Shaping a minibinder for a DUF7662 domain

A methionine sits in a loop just beyond a short helix of our target, the DUF7662 domain-containing protein from Caulobacterales. That helix, the loop and their neighbours form the site for a 93-residue helical minibinder. All structures and binding outcomes here are computed, and none has been measured.

Target: MSKYDPLSGHLRRQRQDELELTFVEIERILGAMLPKSAALPQWWSNVTDPKTTHVQRKAWRDAGYDAFLLTGKDRVRFRRTVSSRPLSLKL

Starting binder: DLFEEEFELAFSNFFKLLQAFEANGGTSKREFKNLEKAFKELEKAFKRFIRAQAKNGKGAKDRYTLRFKDFFDYGKRRFERARRAFERNRRRQ

Predicted structure:
């Protein structure tokens, strides 16, 4: 179990294809602080490096979202990937 | 930072005890005493962190420091809710 599992659960319950969460909102969802490095865009990268594992990426990737840091605003935009949209909406 | 880590560990311990207390019905005197002790340790860790930030010129307007304050305030509100519920349940018992 990852400390980021509550974020994944929150995102799976969303019906929106795009939403924003502040760091404070994310921390309340997690019950834990984000690390200082979360202020850097690379922490929210959607690309998986085979030589490193970043467990936080699984939280939004497994829920079907890409994450995009709004640099300097302590805010993250989550956008649902096309492949993760409900089948009834793909058409 | 040692003070960041101390705060985060204290919050993690507090939050685990809070969740267990609430899941068990919020009526156990032993669990509440442990939760109260954990909250006091969290408060101490928060004060140490804030003092350290002030020494580094990172006062009340520093965004990173404000995130810790917001998170501590969240923990405090959750503790106060648990205390009030515990006190109500005691009067019914």
């Amino acid at each position: 179990m990852s400390k980021y599992d509550p974020l994944s659960g929150h995102l799976r319950r969303q019906r929106q294809d795009e939403l924003e969460l502040t760091f404070v909102e994310i921390e309340r969802i997690l019950g834990a602080m984000l690390p200082k490095s979360a202020a850097l865009p690379q922490w929210w990268s959607n690309v998986t490096d085979p030589k490193t594992t970043h467990v936080q990426r699984k939280a939004w990737r497994d829920a079907g979202y890409d994450a995009f840091l709004l640099t300097g605003k302590d805010r993250v935009r989550f956008r649902r990937t096309v492949s993760s949209r409900p089948l009834s909406l793909k058409l | 930072d040692l003070f960041e880590e101390e705060f985060e560990l204290a919050f993690s311990n507090f939050f685990k005890l809070l969740q267990a207390f609430e899941a068990n019905g919020g009526t156990s005197k032993r669990e509440f005493k442990n939760l109260e002790k954990a909250f006091k340790e969290l408060e101490k860790a928060f004060k140490r962190f804030i003092r350290a930030q002030a020494k580094n010129g990172k006062g009340a307007k520093d965004r990173y420091t404000l995130r810790f304050k917001d998170f501590f305030d969240y923990g405090k509100r959750r503790f106060e809710r648990a205390r009030r519920a515990f006190e109500r349940n005691r009067r019914r018992q």

The binder presents its first and third helices to the site. Each round makes one or more swaps in the incumbent, the best design so far, and is judged against it.

1. Is the S12→A/D70→A variant predicted to be the better binder? Result: yes, predicted better. On the third helix, D70 only grazes the target's V24, whereas A70 rests against it. A methyl group plausibly suits valine better than a carboxylate does. Position 12 has no steady target contact before or after, but the swaps come together, so neither can claim the credit. Both enter the incumbent.

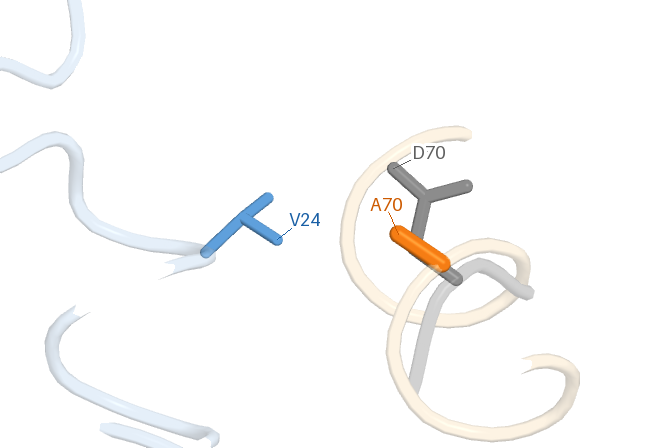
D70→A beside the target's V24, with the old side chain gray, the new one orange and target residues blue. Throughout, dashed lines are the polar contacts of just the one model drawn; only those that persist from model to model count as bonds in the text.

2. Would you expect F11→Y to keep, gain or lose binding? Result: a large predicted loss. F11, on the first helix, lightly brushes the target's G31, and with tyrosine the complex can no longer be modelled reliably. Perhaps the added hydroxyl finds neither room nor a hydrogen-bond partner. F11 stays.

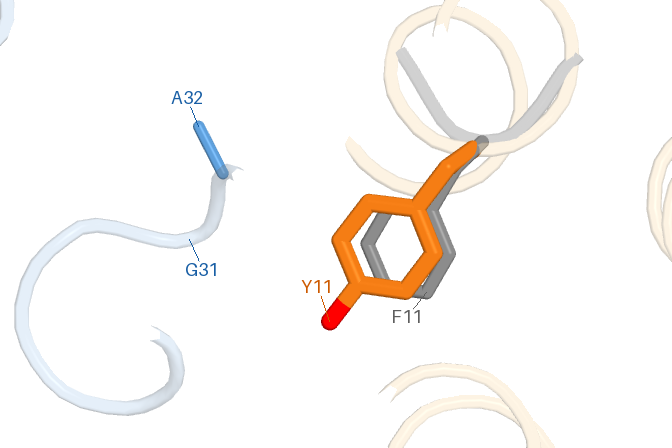
F11→Y near the target's G31 and A32, with the variant laid onto the earlier design's pose.

3. Does R63→K hurt binding? Result: yes, it is predicted to hurt. R63, on the third helix, hydrogen-bonds to the backbone of the target's G72 and forms a salt bridge with its D74. Lysine keeps both and also lies against that aspartate, so the contacts do not explain the decline. Arginine's broader charged head may hold these partners better, and it stays.

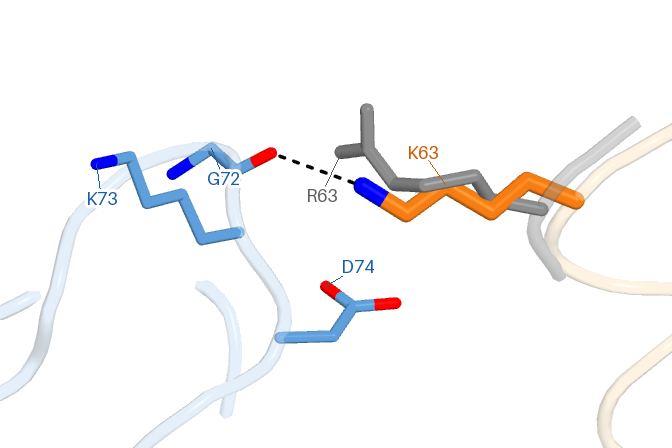
R63→K beside the target's G72, K73 and D74.

4. If we make Y74→S, is the binder stronger or weaker? Result: predicted to be much weaker. The binder's Y74, farther along the third helix, lies against the target's R28, and the serine variant has no dependable bound arrangement. An aromatic ring offers arginine a broad face that little serine presumably cannot replace. We keep Y74.

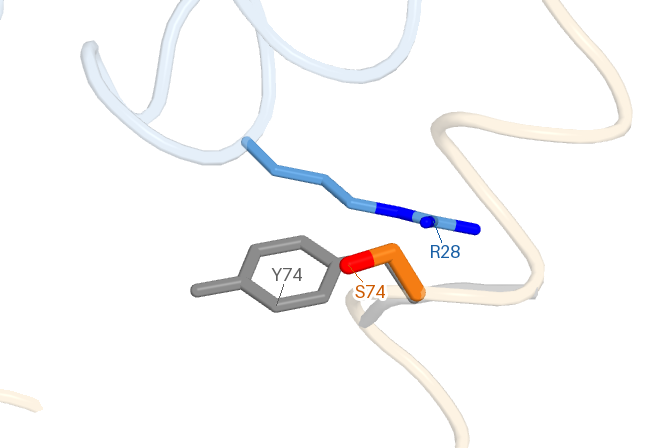
Y74→S beside the target's R28.

5. Is F71→L likely to strengthen binding? Result: yes, the prediction improves. F71, in the middle of the third helix, covers the target's E27, G31, A32 and M33, while leucine touches V24, E27 and M33. The first helix now joins in, with F7 meeting the target's M33 and F11 settling on its G31 and A32, although the binder's Y64 loses its hold on the target's K36. A smaller hydrophobic side chain may let both helices seat together. L71 joins the incumbent.

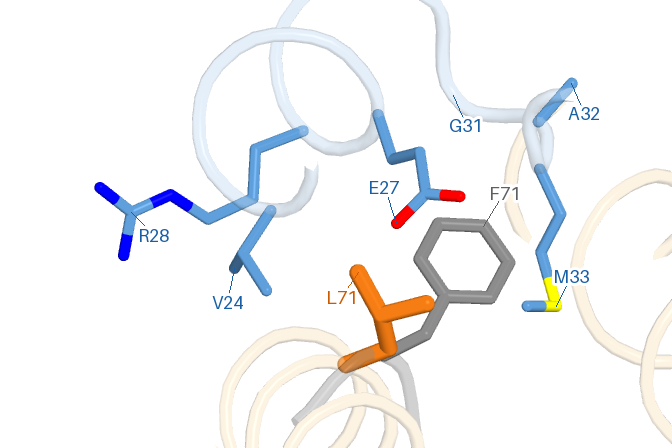
F71→L among the target's V24, E27, R28, G31, A32 and M33.

6. Would F46→L make this binder worse or better? Result: far worse, by prediction. F46 sits on the second helix with no steady target contact, yet the leucine variant cannot be placed on the target with confidence. Interface contacts offer no explanation, though the ring may support the binder's own fold. F46 stays.

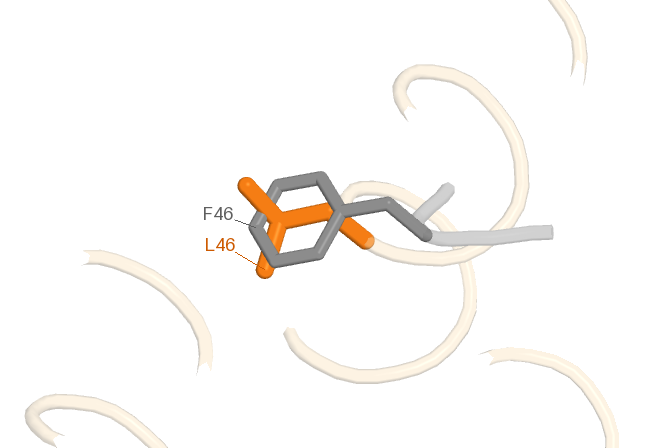
F46→L, with no target residue close enough to be drawn.

7. Is the E8→V/Y74→D variant predicted to bind better? Result: no, predicted far worse. In the incumbent, E8 on the first helix leans on the target's M33, and Y74 on its R28. The variant yields no trustworthy pose. Aspartate might seem a natural partner for arginine, but like serine it gives up the ring. Valine, a poor helix former, could also be responsible. Neither swap is kept.

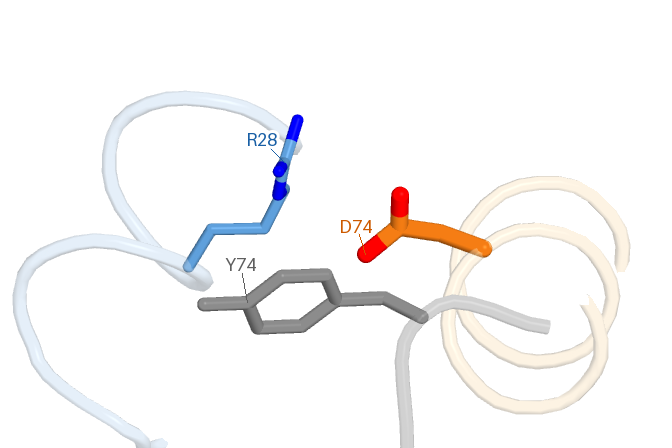
Y74→D beside the target's R28.

8. Should we expect E4→D/E8→W to keep, gain or lose binding? Result: it is expected to lose a great deal. Near the start of the first helix, E4 forms a salt bridge with the target's K36, while E8 touches its M33. Again the variant's placement is uncertain. Aspartate may fall short of the lysine, or tryptophan may crowd the methionine, and this round cannot separate the two. Both glutamates remain.

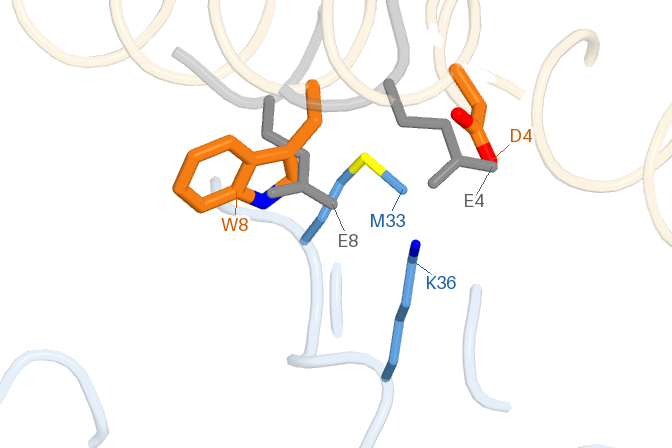
E4→D/E8→W near the target's M33 and K36.

9. Does F7→Q/R67→H hurt binding? Result: yes, badly, in the prediction. Glutamine gives up F7's contact with the target's M33. On the third helix, R67 lies along the target's F23 and V24 and forms a salt bridge with E27. Histidine instead touches F23 and M33 and hydrogen-bonds to the target's D74.

The first helix changes partners too. E4 loses the target's K36, F11 loses G31, and E8 leaves M33 for a salt bridge with K3. Meanwhile the binder's Y64 reaches the target's M33, and its K58 comes near the like-charged K36. The new contacts apparently do not repay the old, and both swaps are dropped.

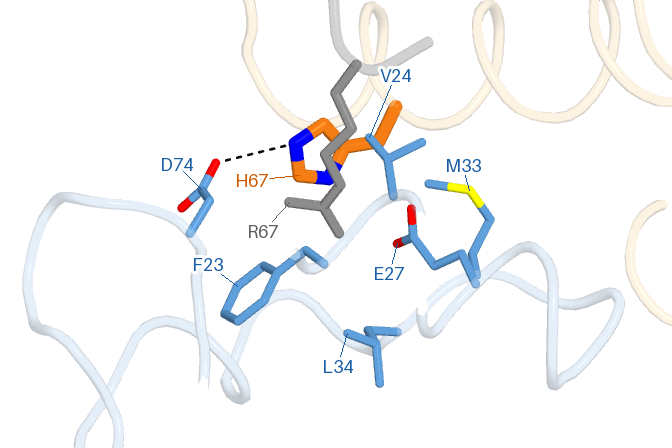
R67→H among the target's F23, V24, E27, M33, L34 and D74.

10. With R63→K/Y64→I, would you call the binder stronger or weaker? Result: predicted weaker. This time lysine only skims the target's G72, losing the hydrogen bond and the salt bridge to the target's D74. Next door, isoleucine gives up Y64's faint touch on the target's K36, and R67 slips off the target's F23. Lysine alone was already unfavorable, so isoleucine's share is unclear. The incumbent stands.

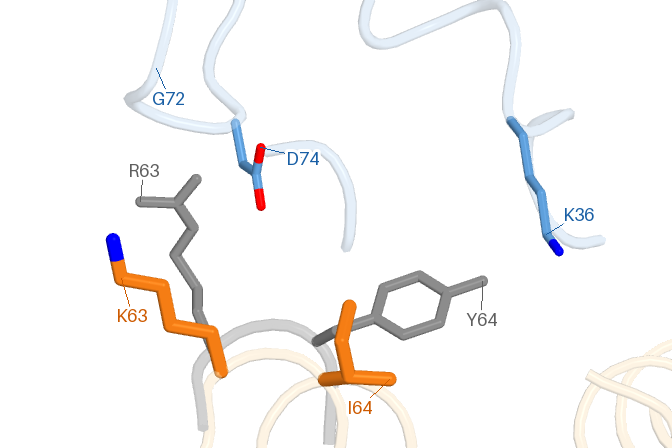
R63→K/Y64→I near the target's K36, G72 and D74.

11. Is R67→L likely to strengthen binding? Result: no, it is predicted to weaken it sharply, and no reliable pose emerges. Leucine could in principle imitate arginine's nonpolar contact with the target's F23 and V24, but it cannot pair with E27. Together with the histidine variant, this suggests that the position needs both reach and positive charge. R67 stays.

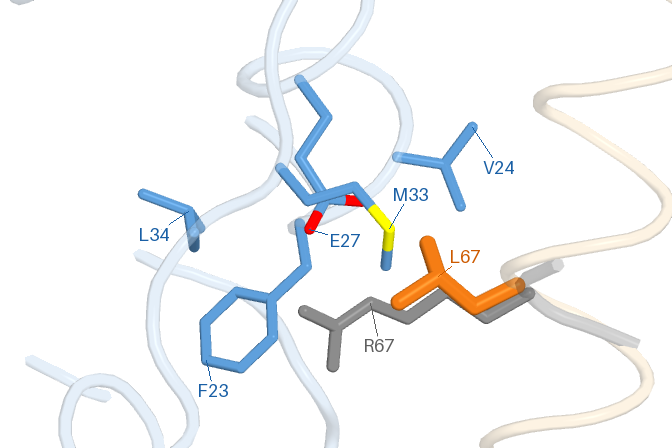
R67→L near the target's F23, V24, E27, M33 and L34, with the variant laid onto the earlier design's pose.

12. Would F11→I make this binder worse or better? Result: better, as modelled. F11 rests on the target's G31 and A32, whereas isoleucine only brushes G31. L71 takes over that surface, letting go of the target's E27. Y64 regains the target's K36, while R67 leaves its V24. A compact, nonpolar residue at 11 may make room for L71, which would also fit the poor showing of the larger, more polar tyrosine. I11 is carried forward.

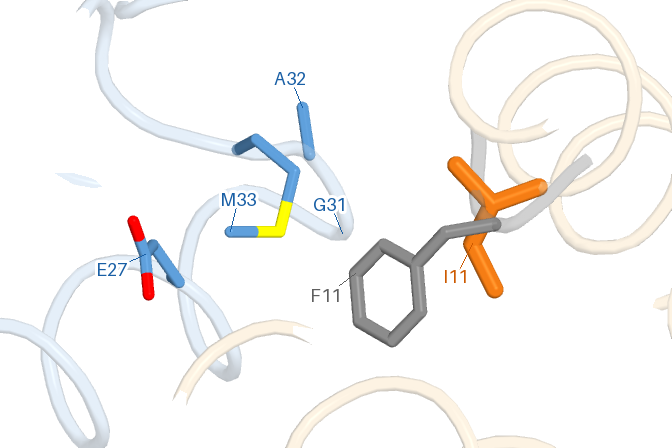
F11→I near the target's E27, G31, A32 and M33.

13. Is the F15→R/L71→V variant predicted to be the better binder? Result: no, predicted much worse. F15, on the first helix, covers the target's G31, while arginine hydrogen-bonds to the backbone of its L30. Valine keeps the target's A32 and M33 but trades G31 for E27. Y74 picks up the target's G31 and R67 its V24, yet R63 loses its bond to G72, Y64 leaves K36 and A70 leaves V24. Either swap could be unsettling the third helix, and neither is kept.

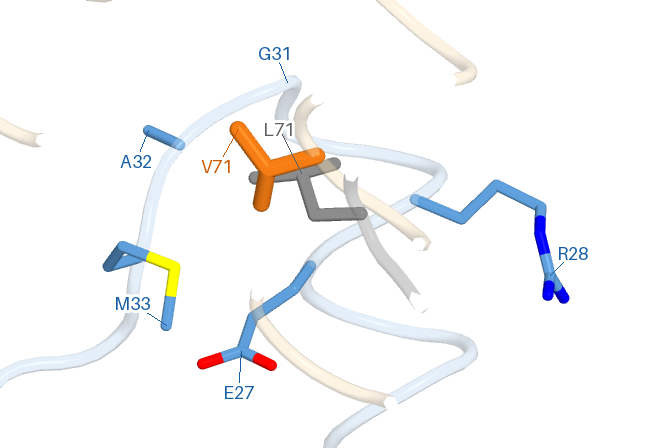
L71→V among the target's E27, R28, G31, A32 and M33.

14. Do you expect L71→I to keep, gain or lose binding? Result: it is expected to lose binding. Like valine, isoleucine touches the target's E27, A32 and M33 but misses G31, and the binder's F7 also comes off M33. Isoleucine and leucine are the same size, so shape is the likely cause, with a branch next to the backbone fitting this loop less well. L71 stays.

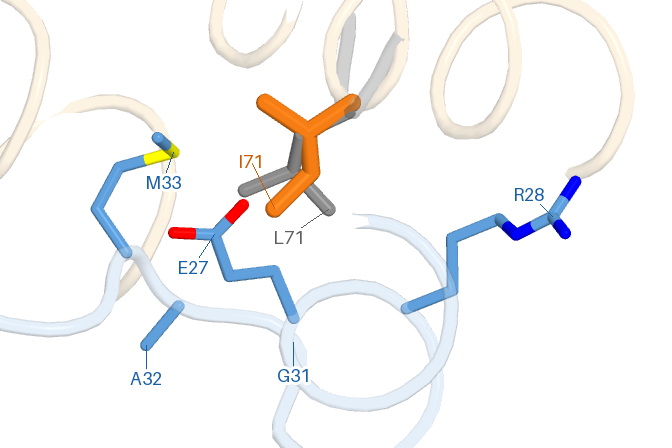
L71→I among the target's E27, R28, G31, A32 and M33.

15. Does F15→M hurt binding? Result: no, predicted binding is essentially unchanged. Methionine covers the target's G31 just as phenylalanine does. Glycine leaves its backbone exposed, and a flexible nonpolar chain seems to serve there as well as a ring. With no clear gain, the incumbent keeps F15.

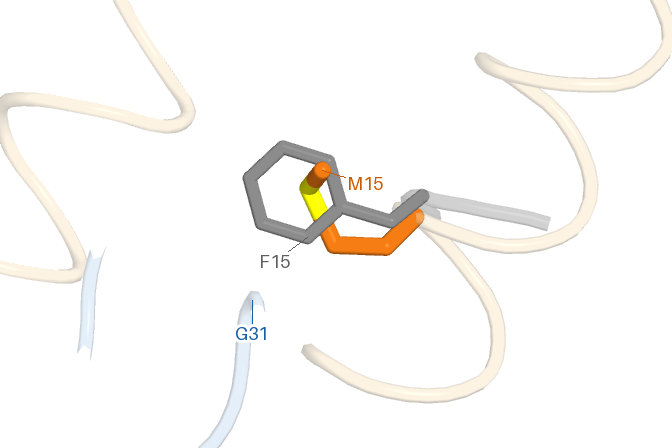
F15→M beside the target's G31.

16. If we make F15→W/Y64→R, is the binder stronger or weaker? Result: predicted to be far weaker. Tryptophan still covers the target's G31, but arginine loses Y64's contact with the target's K36, possibly through charge repulsion. L71 comes off the target's G31 and A32, and R67 trades its F23 for V24. New contacts from I11 to the target's M33 and from R63 to its D74 seem not to compensate. Tryptophan's bulk could equally be the cause, and both swaps are dropped.

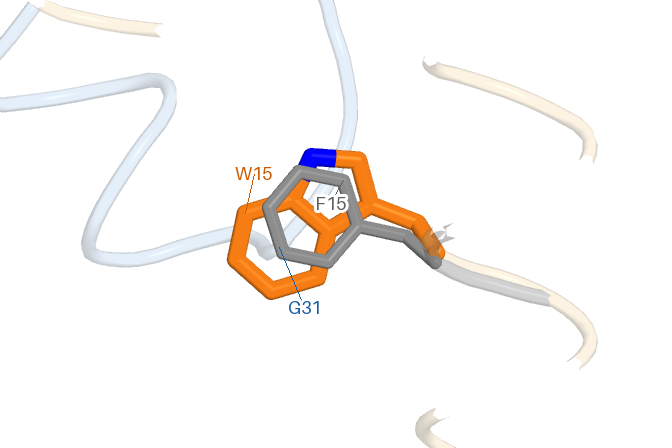
F15→W beside the target's G31, with the old binder laid onto the new pose.

The best design overall comes from round 12 and carries F11→I/S12→A/D70→A/F71→L. It is predicted to bind far better than the starting binder, with a confidently modelled interface.

Final binder: DLFEEEFELAIANFFKLLQAFEANGGTSKREFKNLEKAFKELEKAFKRFIRAQAKNGKGAKDRYTLRFKALFDYGKRRFERARRAFERNRRRQ

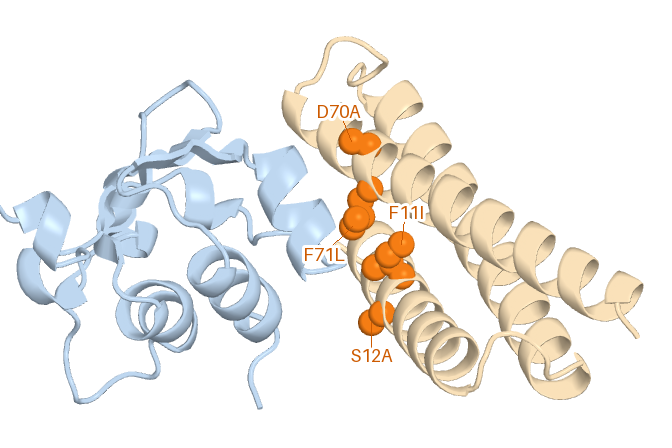
The final complex, with the target pale blue, the binder pale orange and the side chains that differ from the start as orange spheres.

What does this target want? The predictions favor a snug, mostly nonpolar cover over its G31, A32 and M33. On the binder, that means leucine at 71, compact isoleucine at 11, and phenylalanine or methionine at 15, with F7, E8 and F68 gathered around the target's M33.

Around that centre, they favor arginine at 67 for the target's F23 and E27, arginine at 63 for its G72 and D74, and tyrosine at 74 against its R28. The best design also sets A70 against the target's V24, and E4 and Y64 against its K36, though these positions were never changed singly.

The predictions argue against shortening either arginine, removing the ring at 74, placing tyrosine at 11, or branching next to the backbone at 71. They also favor leaving F46 in place, even though it makes no steady contact with the target.